Mutating a nanobody against a TfoX/Sxy family protein

The target, a TfoX/Sxy family protein from the Terrabacteria group, or possibly one domain of it: MAYDELLAKRVQKTLAACGLEFIERKMFGGIAFMLNGNMCCGIIQDELVLRVGRETAREMIQDDHIRTMDFTGRPMHGFVMVEAEALMNNNSLFEWLEPAISFASSLPPK

The starting binder, a 123-residue nanobody: QVQLVESGGGLVQAGGSLRLSCAASGFTLSSVTSGWYRQAPGKEREFVAAIAPGGDSTYYADSVKGRFTISRDNAKNTVYLQMNSLKPEDTAVYYCAVGSGPFVGEEELYPYWGQGTQVTVSS

Structure prediction before any mutation:
């Protein structure tokens, strides 16, 4: 499957504007954005994946546009997915990315 | 419900070959990413190889590229790791992991793991 390249450019631009050094990894039709060797966020098709940690994920999934990351019926703790519809209706991508940037920046470099 | 059973490990001399199998039950492998990880004594578990849900893409750690081949048999719901030109540094417990999305290499993204199979490569 492919990922939304325009959304990927929005993520790239936002991370660069924060002065962050990041590495992109293109895998099986998705793309991940790594901060110091730790996954920060990514894109699968038209949805944004955020690694925010367990506590923040529990708070964020109360939003109807956000769900747990789940490929097999078992949730991946600390990860959430943001629906494309919410991303189209929001002019500031940074507001979505900020929790993930904060979490990834708190992790030891790999 | 979901079970992953690895087999095919053992003792082999350097330069030799082994084929690992991971038989899955409780879900269909063709709908998820499948991968192999390994953990040598005293080291952290590391990524080895992964195969996409459709089977059309594979990804390998640099240390095994060209020597190992991941494949899948959908009829048997089984993923394989063919290991050729084995070296003593390949000695490890090998784990099958399944259920990741497209993000190869992130252990936290694999909800299901096998119990592991020992591979020992003697010089």
């Amino acid at each position: 499957m492919a990922y939304d390249e325009l959304l990927a450019k929005r993520v790239q631009k936002t991370l660069a504007a924060c002065g962050l050094e990041f590495i992109e990894r293109k895998m099986f039709g998705g793309i991940a954005f790594m901060l110091n060797g730790n996954m920060c966020c990514g894109i699968i098709q038209d949805e944004l994946v955020l690694r925010v940690g367990r506590e923040t994920a529990r708070e964020m999934i109360q939003d109807d546009h956000i769900r747990t990351m789940d490929f097999t019926g078992r949730p991946m703790h600390g990860f959430v997915m943001v629906e494309a519809e919410a991303l189209m209706n929001n002019n500031s991508l940074f507001e979505w990315l900020e929790p993930a940037i904060s979490f990834a920046s708190s992790l030891p470099p790999k | 419900q979901v079970q992953l059973v690895e087999s095919g490990g053992g003792l082999v001399q350097a330069g030799g070959s082994l084929r690992l199998s991971c038989a899955a039950s409780g879900f269909t492998l063709s709908s998820v990413t499948s991968g192999w990880y390994r953990q040598a004594p005293g080291k952290e578990r590391e990524f080895v190889a992964a195969i996409a849900p459709g089977g059309d893409s594979t990804y390998y750690a640099d240390s095994v590229k060209g020597r190992f081949t991941i494949s899948r048999d959908n009829a048997k719901n089984t993923v394989y790791l063919q290991m050729n030109s084995l070296k003593p540094e390949d000695t490890a417990v090998y784990y099958c992991a399944v259920g990741s999305g497209p993000f190869v290499g992130e252990e936290e993204l694999y909800p299901y793991w096998g119990q592991g199979t020992q591979v020992t490569v003697s010089s």

The site spans the target's strands, including hydrophobic M27, I31, M39, I44, V49 and F79 and charged R51, and loops carrying F28 and the stretch from M69 to M76. The nanobody meets target F28 with all three of its binding loops, the CDRs, and lays CDR3 across the strands. Numbering is sequential along each chain and follows no antibody scheme.

All structures and binding changes here are a computational model's predictions, not laboratory observations. Every mutation is in the nanobody and is made on the parent sequence, meaning the best design so far.

What happens when S57T in CDR2, beside target F28, is combined with P102I in CDR3, where proline contacts target F28, G30 and I44?

The variant ranks worse and is dropped. The model cannot place it reliably, so its contacts are unknown. Either branched side chain might crowd target F28, but their effects cannot be separated.

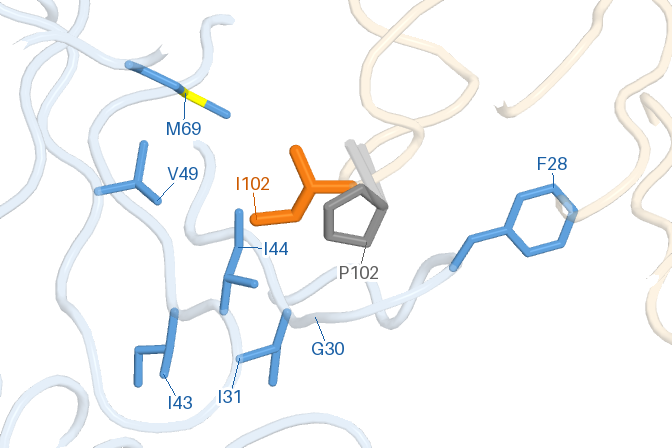
P102I, with the old side chain in gray, the new one in orange, and target F28, G30, I31, I43, I44, V49 and M69 in blue. Each close-up shows one of several predicted models, with close polar atoms joined by dashes; only those that persist from model to model count as bonds in the text.

In CDR3, P111 rests against target R74 and hydrogen-bonds to it through the backbone. How does P111I fare?

It ranks about the same, and the parent sequence stays. The isoleucine has no steady partner and the nanobody shifts: its S31 and P53 reach the target loop around T72, while P102 and F103 lose some contact with the strands. These gains and losses may cancel.

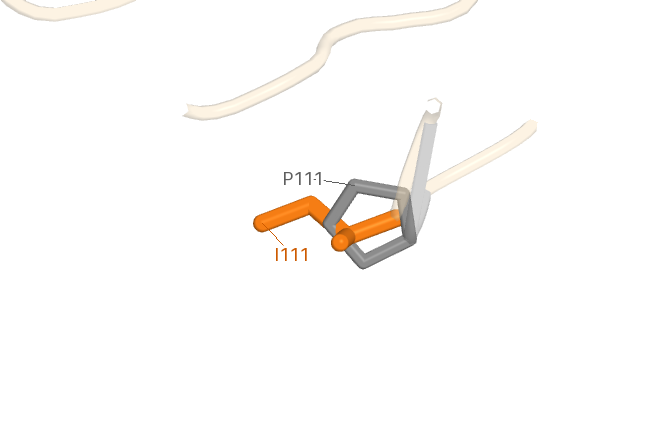
P111I, with the old binder laid onto the new pose and no target residue near enough to draw.

What does S57R do to the small CDR2 side chain that borders target F28?

By the model, this variant is less likely to bind. No dependable pose emerges, though a long, charged arginine plausibly fits poorly in the space serine occupies beside the ring.

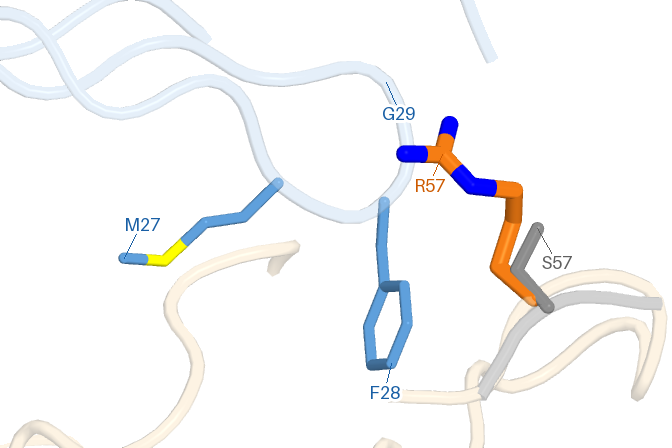
S57R laid onto the earlier design's pose, with target M27, F28 and G29.

In CDR2, I51 only grazes target F28, while A52 sits against it. What follows from I51S with A52I?

The pair ranks worse, and its placement is uncertain. Serine may weaken the nanobody's own hydrophobic packing, or the larger residue at 52 may obstruct the target's ring.

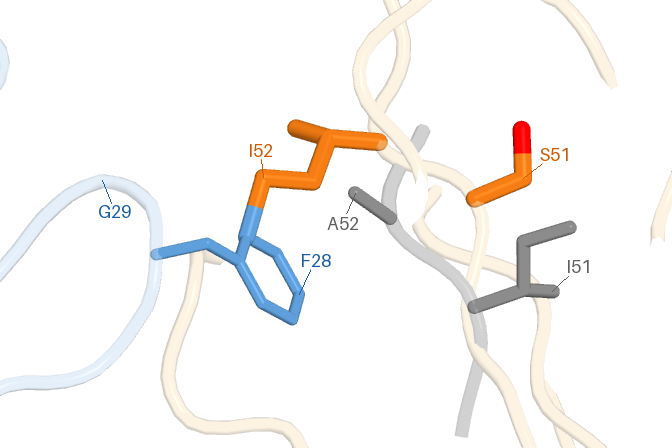
A52I and I51S, with target F28 and G29.

G105 in CDR3 makes no lasting contact with the target. What is the effect of G105L?

The variant ranks far better and becomes the parent sequence. The leucine lies against target M27, which binder Y59 now also reaches, although binder F103 loses target M69. The likely gain comes from covering a hydrophobic methionine where glycine has no side chain to offer.

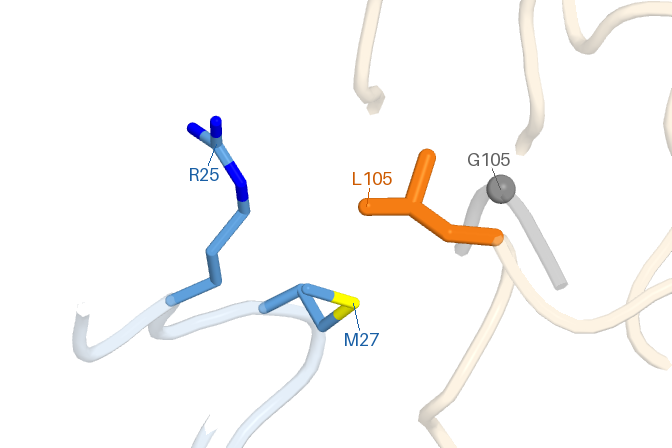
G105L, with target R25 and M27.

How does T58I fare, at a CDR2 position that just brushes target F28?

Predicted affinity is essentially unchanged, and threonine stays. Isoleucine is equally marginal to the interface, which probably explains the result. Elsewhere, the hydrogen bond from binder Y112 to target T72 moves to that residue's backbone.

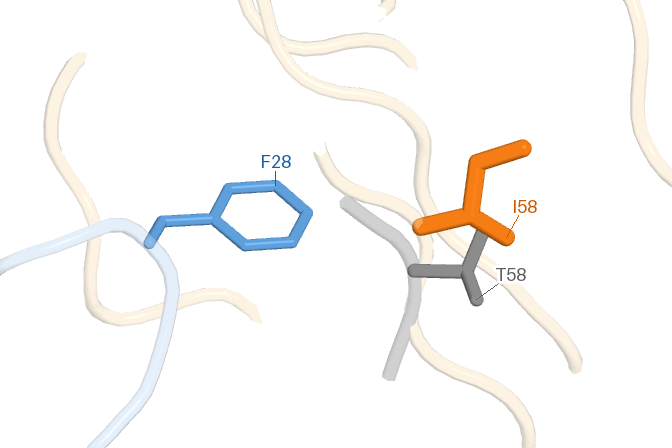
T58I, with target F28.

Binder L105 now covers target M27. What happens with L105K?

This variant is far less likely to bind, by the model, which finds no convincing arrangement for it. Lysine is long but ends in a charge, so comparing it with glycine and leucine suggests that this position needs nonpolar bulk.

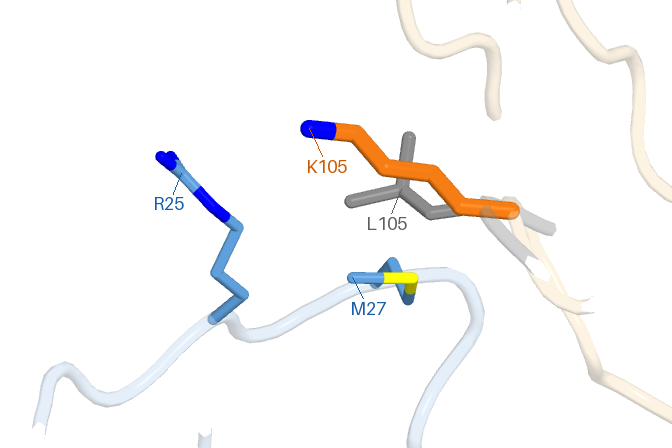
L105K laid onto the earlier design's pose, with target R25 and M27.

In the parent sequence's CDR3, G101 has no steady partner, while P111 touches target F71, R74 and M76. What do G101T and P111G do together?

They are expected to enhance affinity, and both join G105L in the parent sequence. T101 gains contact with target I44. G111 gives up the proline's packing but keeps the backbone hydrogen bond to target R74, and binder E106 loses a salt bridge to target R51. The new contact or a more adaptable loop could be responsible, so neither mutation alone gets the credit.

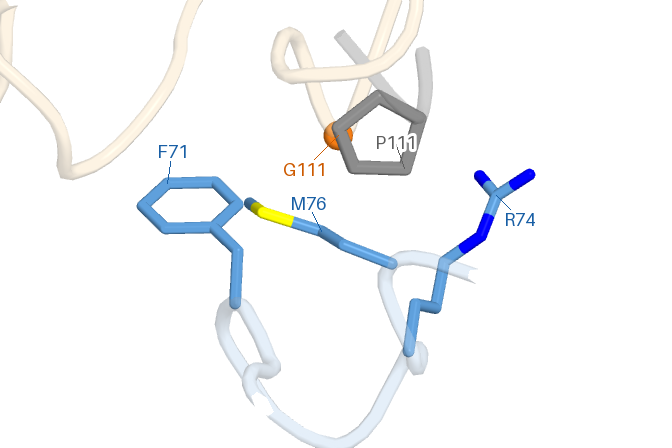
P111G, with target F71, R74 and M76.

What comes of A52Y, which puts an aromatic ring where CDR2's alanine meets target F28?

It ranks far worse. The tyrosine touches target F28 and hydrogen-bonds to its backbone, but binder T33, A50 and Y59 all lose that residue. One large side chain appears to displace the ring from a pocket formed by several.

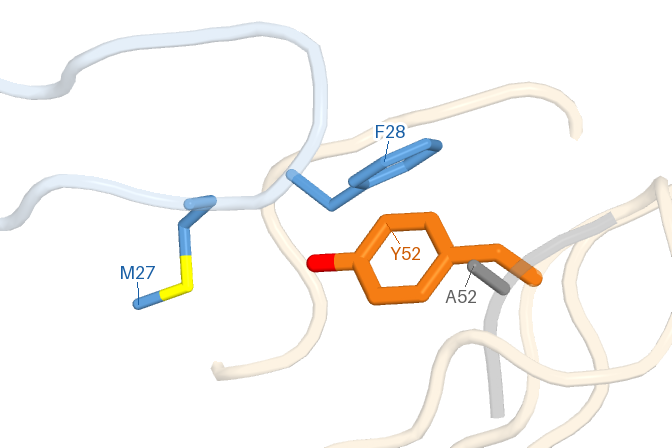
A52Y, with target M27 and F28.

In CDR3, T101 contacts target I44, and V104 contacts target M27 and F28. How does T101L with V104I compare?

The model expects sharply reduced affinity. L101 meets target M69 instead of I44, while I104 keeps valine's partners. Leaving target I44 may be costly, or the extra bulk at 104 may strain a close fit.

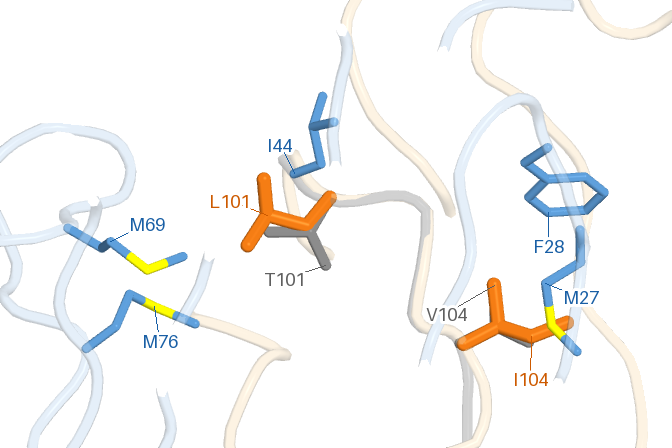
V104I and T101L, with target M27, F28, I44, M69 and M76.

L109 in CDR3 nestles against target M76 and F79. What does L109F bring?

The variant ranks far worse, even though phenylalanine keeps both partners and adds target M39 and M69. The contacts do not explain the loss. Perhaps a rigid, flat ring fits this hydrophobic patch less well than leucine.

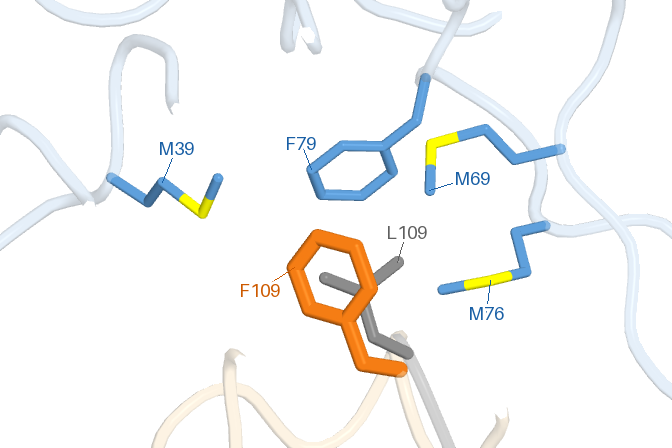
L109F, with target M39, M69, M76 and F79.

What happens when Y59N replaces the CDR2 tyrosine lying against target M27 and F28?

Binding becomes far less likely, by the model. Asparagine reaches the same residues, but a small polar amide presumably covers their nonpolar surfaces much less effectively than an aromatic ring.

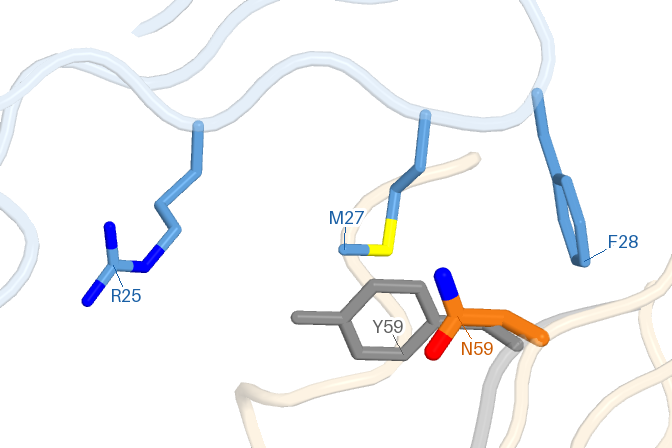
Y59N, with target R25, M27 and F28.

E106 in CDR3 leans on target M39. How does E106W fare?

A large drop in affinity is predicted. Tryptophan spreads over target M27, A32, M34 and M39, while binder V104 loses target M27. The bulky ring may disrupt its neighbor's packing, and removing a negative charge near target R51 may also matter.

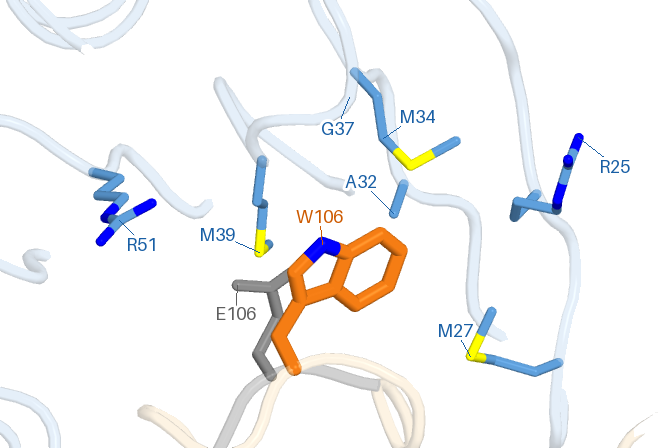
E106W, with target R25, M27, A32, M34, G37, M39 and R51.

A50 in CDR2 touches target F28, and L109 in CDR3 touches target M76 and F79. What results from A50D with L109I?

This variant ranks far worse and cannot be positioned with confidence. Burying a charged aspartate against phenylalanine is a plausible cause, but the altered branching at 109 could contribute.

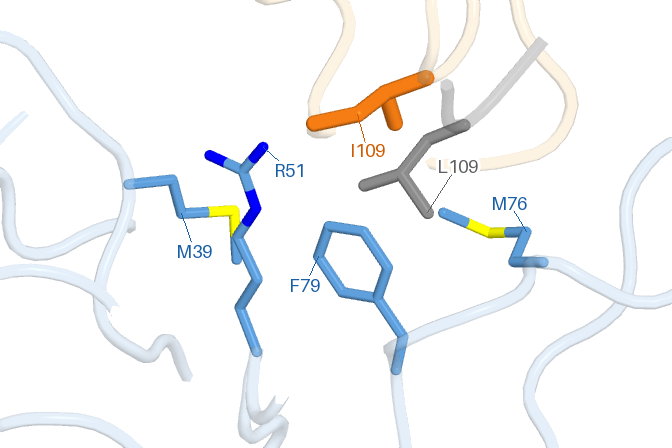
L109I, with target M39, R51, M76 and F79.

V32 in CDR1 and S100 in CDR3 both contact target F71 in the parent sequence. What do V32F and S100Y do?

Together they are expected to reduce affinity greatly. Y100 stays with target F71, while F32 meets target T72 instead. There may be too little room for both new rings beside this loop.

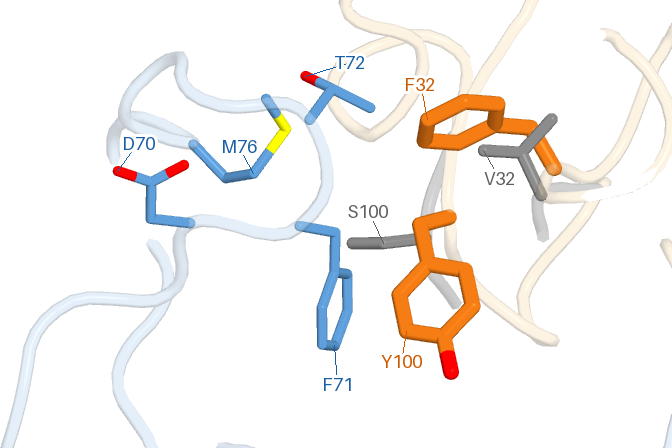
S100Y and V32F, with target D70, F71, T72 and M76.

What is the effect of T33V, where CDR1 touches target F28?

The ranking hardly moves, and the parent sequence keeps threonine. Valine has a similar shape and makes the same contact, suggesting that size matters more here than the hydroxyl group.

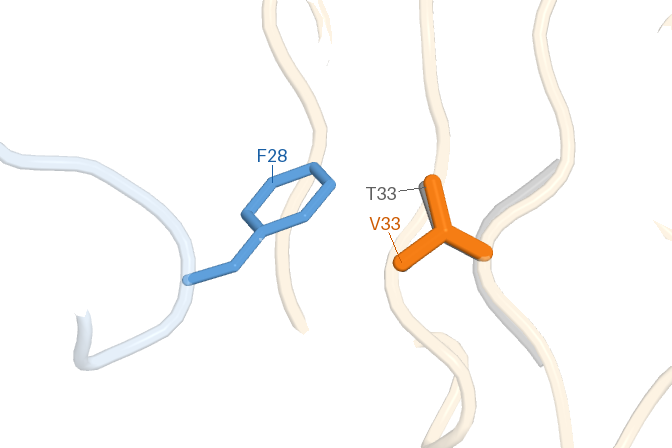
T33V, with target F28.

Binder S100 adjoins target F71, and binder P102 meets target F28, G30 and I44. What follows from S100G with P102G?

The variant is far less likely to bind, by the model. G100 scarcely reaches target F71, and G102 trades the proline's packing for a hydrogen bond between its backbone and that of target F28. The glycines probably cover less surface and loosen CDR3, outweighing a restored salt bridge from binder E106 to target R51.

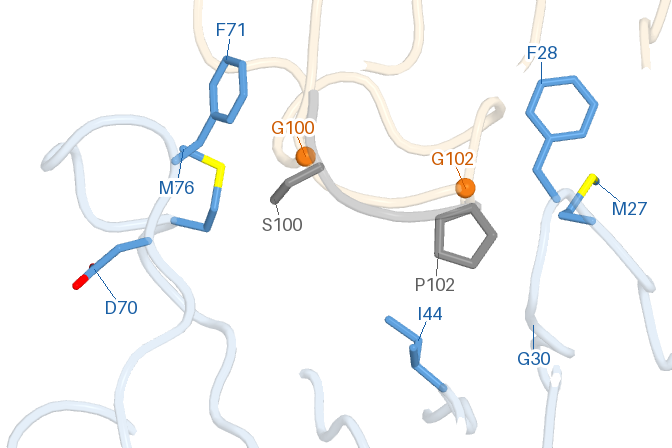
P102G and S100G, with target M27, F28, G30, I44, D70, F71 and M76.

How does S100A with T101G fare, given that these CDR3 residues contact target F71 and I44, respectively?

It ranks far worse. Alanine retains target F71, but glycine has no stable contact. Losing target I44 is the most visible explanation, although removing the serine hydroxyl may add to the cost.

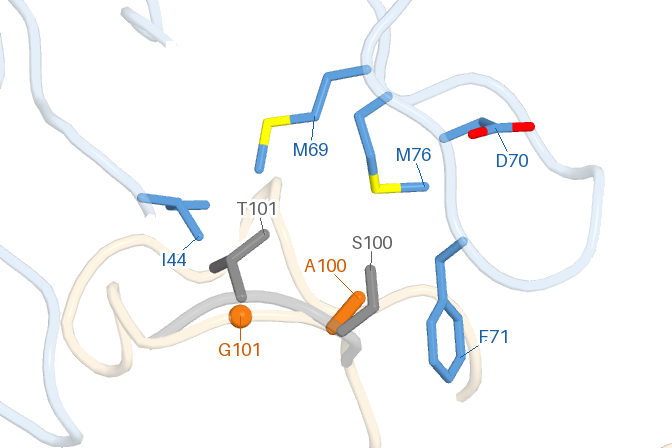
S100A and T101G, with target I44, M69, D70, F71 and M76.

S30 in CDR1 has no regular target partner, whereas binder T101 touches target I44. What happens with S30N and T101G?

The variant ranks worse, leaving the parent sequence in place. Neither new residue holds a target contact. Because position 30 stays outside the interface, the result points toward a useful role for T101, though T101G is never tested alone.

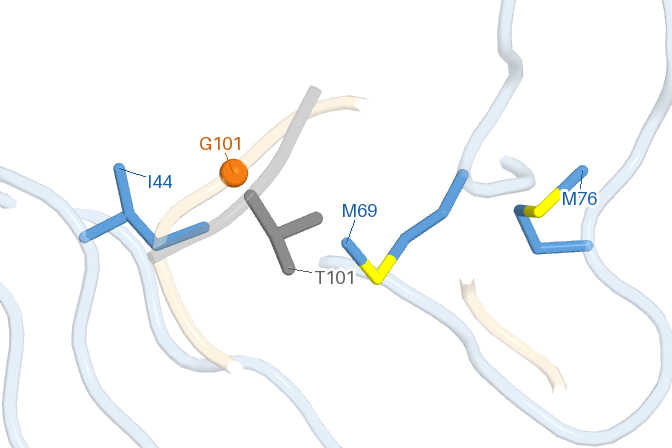
T101G, with target I44, M69 and M76.

The best design overall carries G101T, G105L and P111G, ranks far better than the start, and has an interface predicted with moderate confidence: QVQLVESGGGLVQAGGSLRLSCAASGFTLSSVTSGWYRQAPGKEREFVAAIAPGGDSTYYADSVKGRFTISRDNAKNTVYLQMNSLKPEDTAVYYCAVGSTPFVLEEELYGYWGQGTQVTVSS

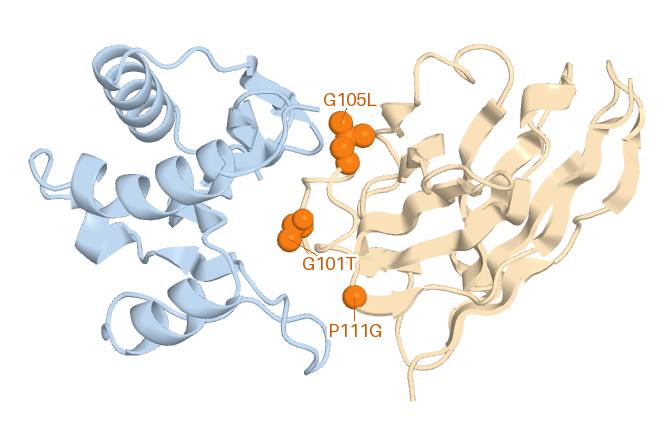
The whole final complex, with the target in pale blue, the binder in pale orange, and side chains that differ from the start as orange spheres.

The predictions favor a binder that encloses target F28 with compact residues at 33, 50, 52 and 57, backed by aromatic Y59 and by P102 and V104. Threonine and valine serve about equally at 33. Next to this pocket, they favor nonpolar leucine at 105, which lies against target M27 and R25 in the final design and is the clearest single gain.

Across the strands, binder F103 covers target I31, A32, M39, G42, I44 and V49, and binder E108 forms a salt bridge with target R51, though neither is tested by mutation. The model prefers threonine at 101 against target I44, glutamate over tryptophan at 106, and leucine at 109 against target M76 and F79. Binder V32, V98, S100 and Y112 surround target F71, while Y112 and the G111 backbone hydrogen-bond to target T72 and R74, respectively.

The predictions argue against added bulk or charge around target F28, lysine at binder position 105, a small polar residue at 59, and glycines across 100 to 102. They also disfavor large rings at 52, 106 and 109, where variants gain contacts yet rank far worse.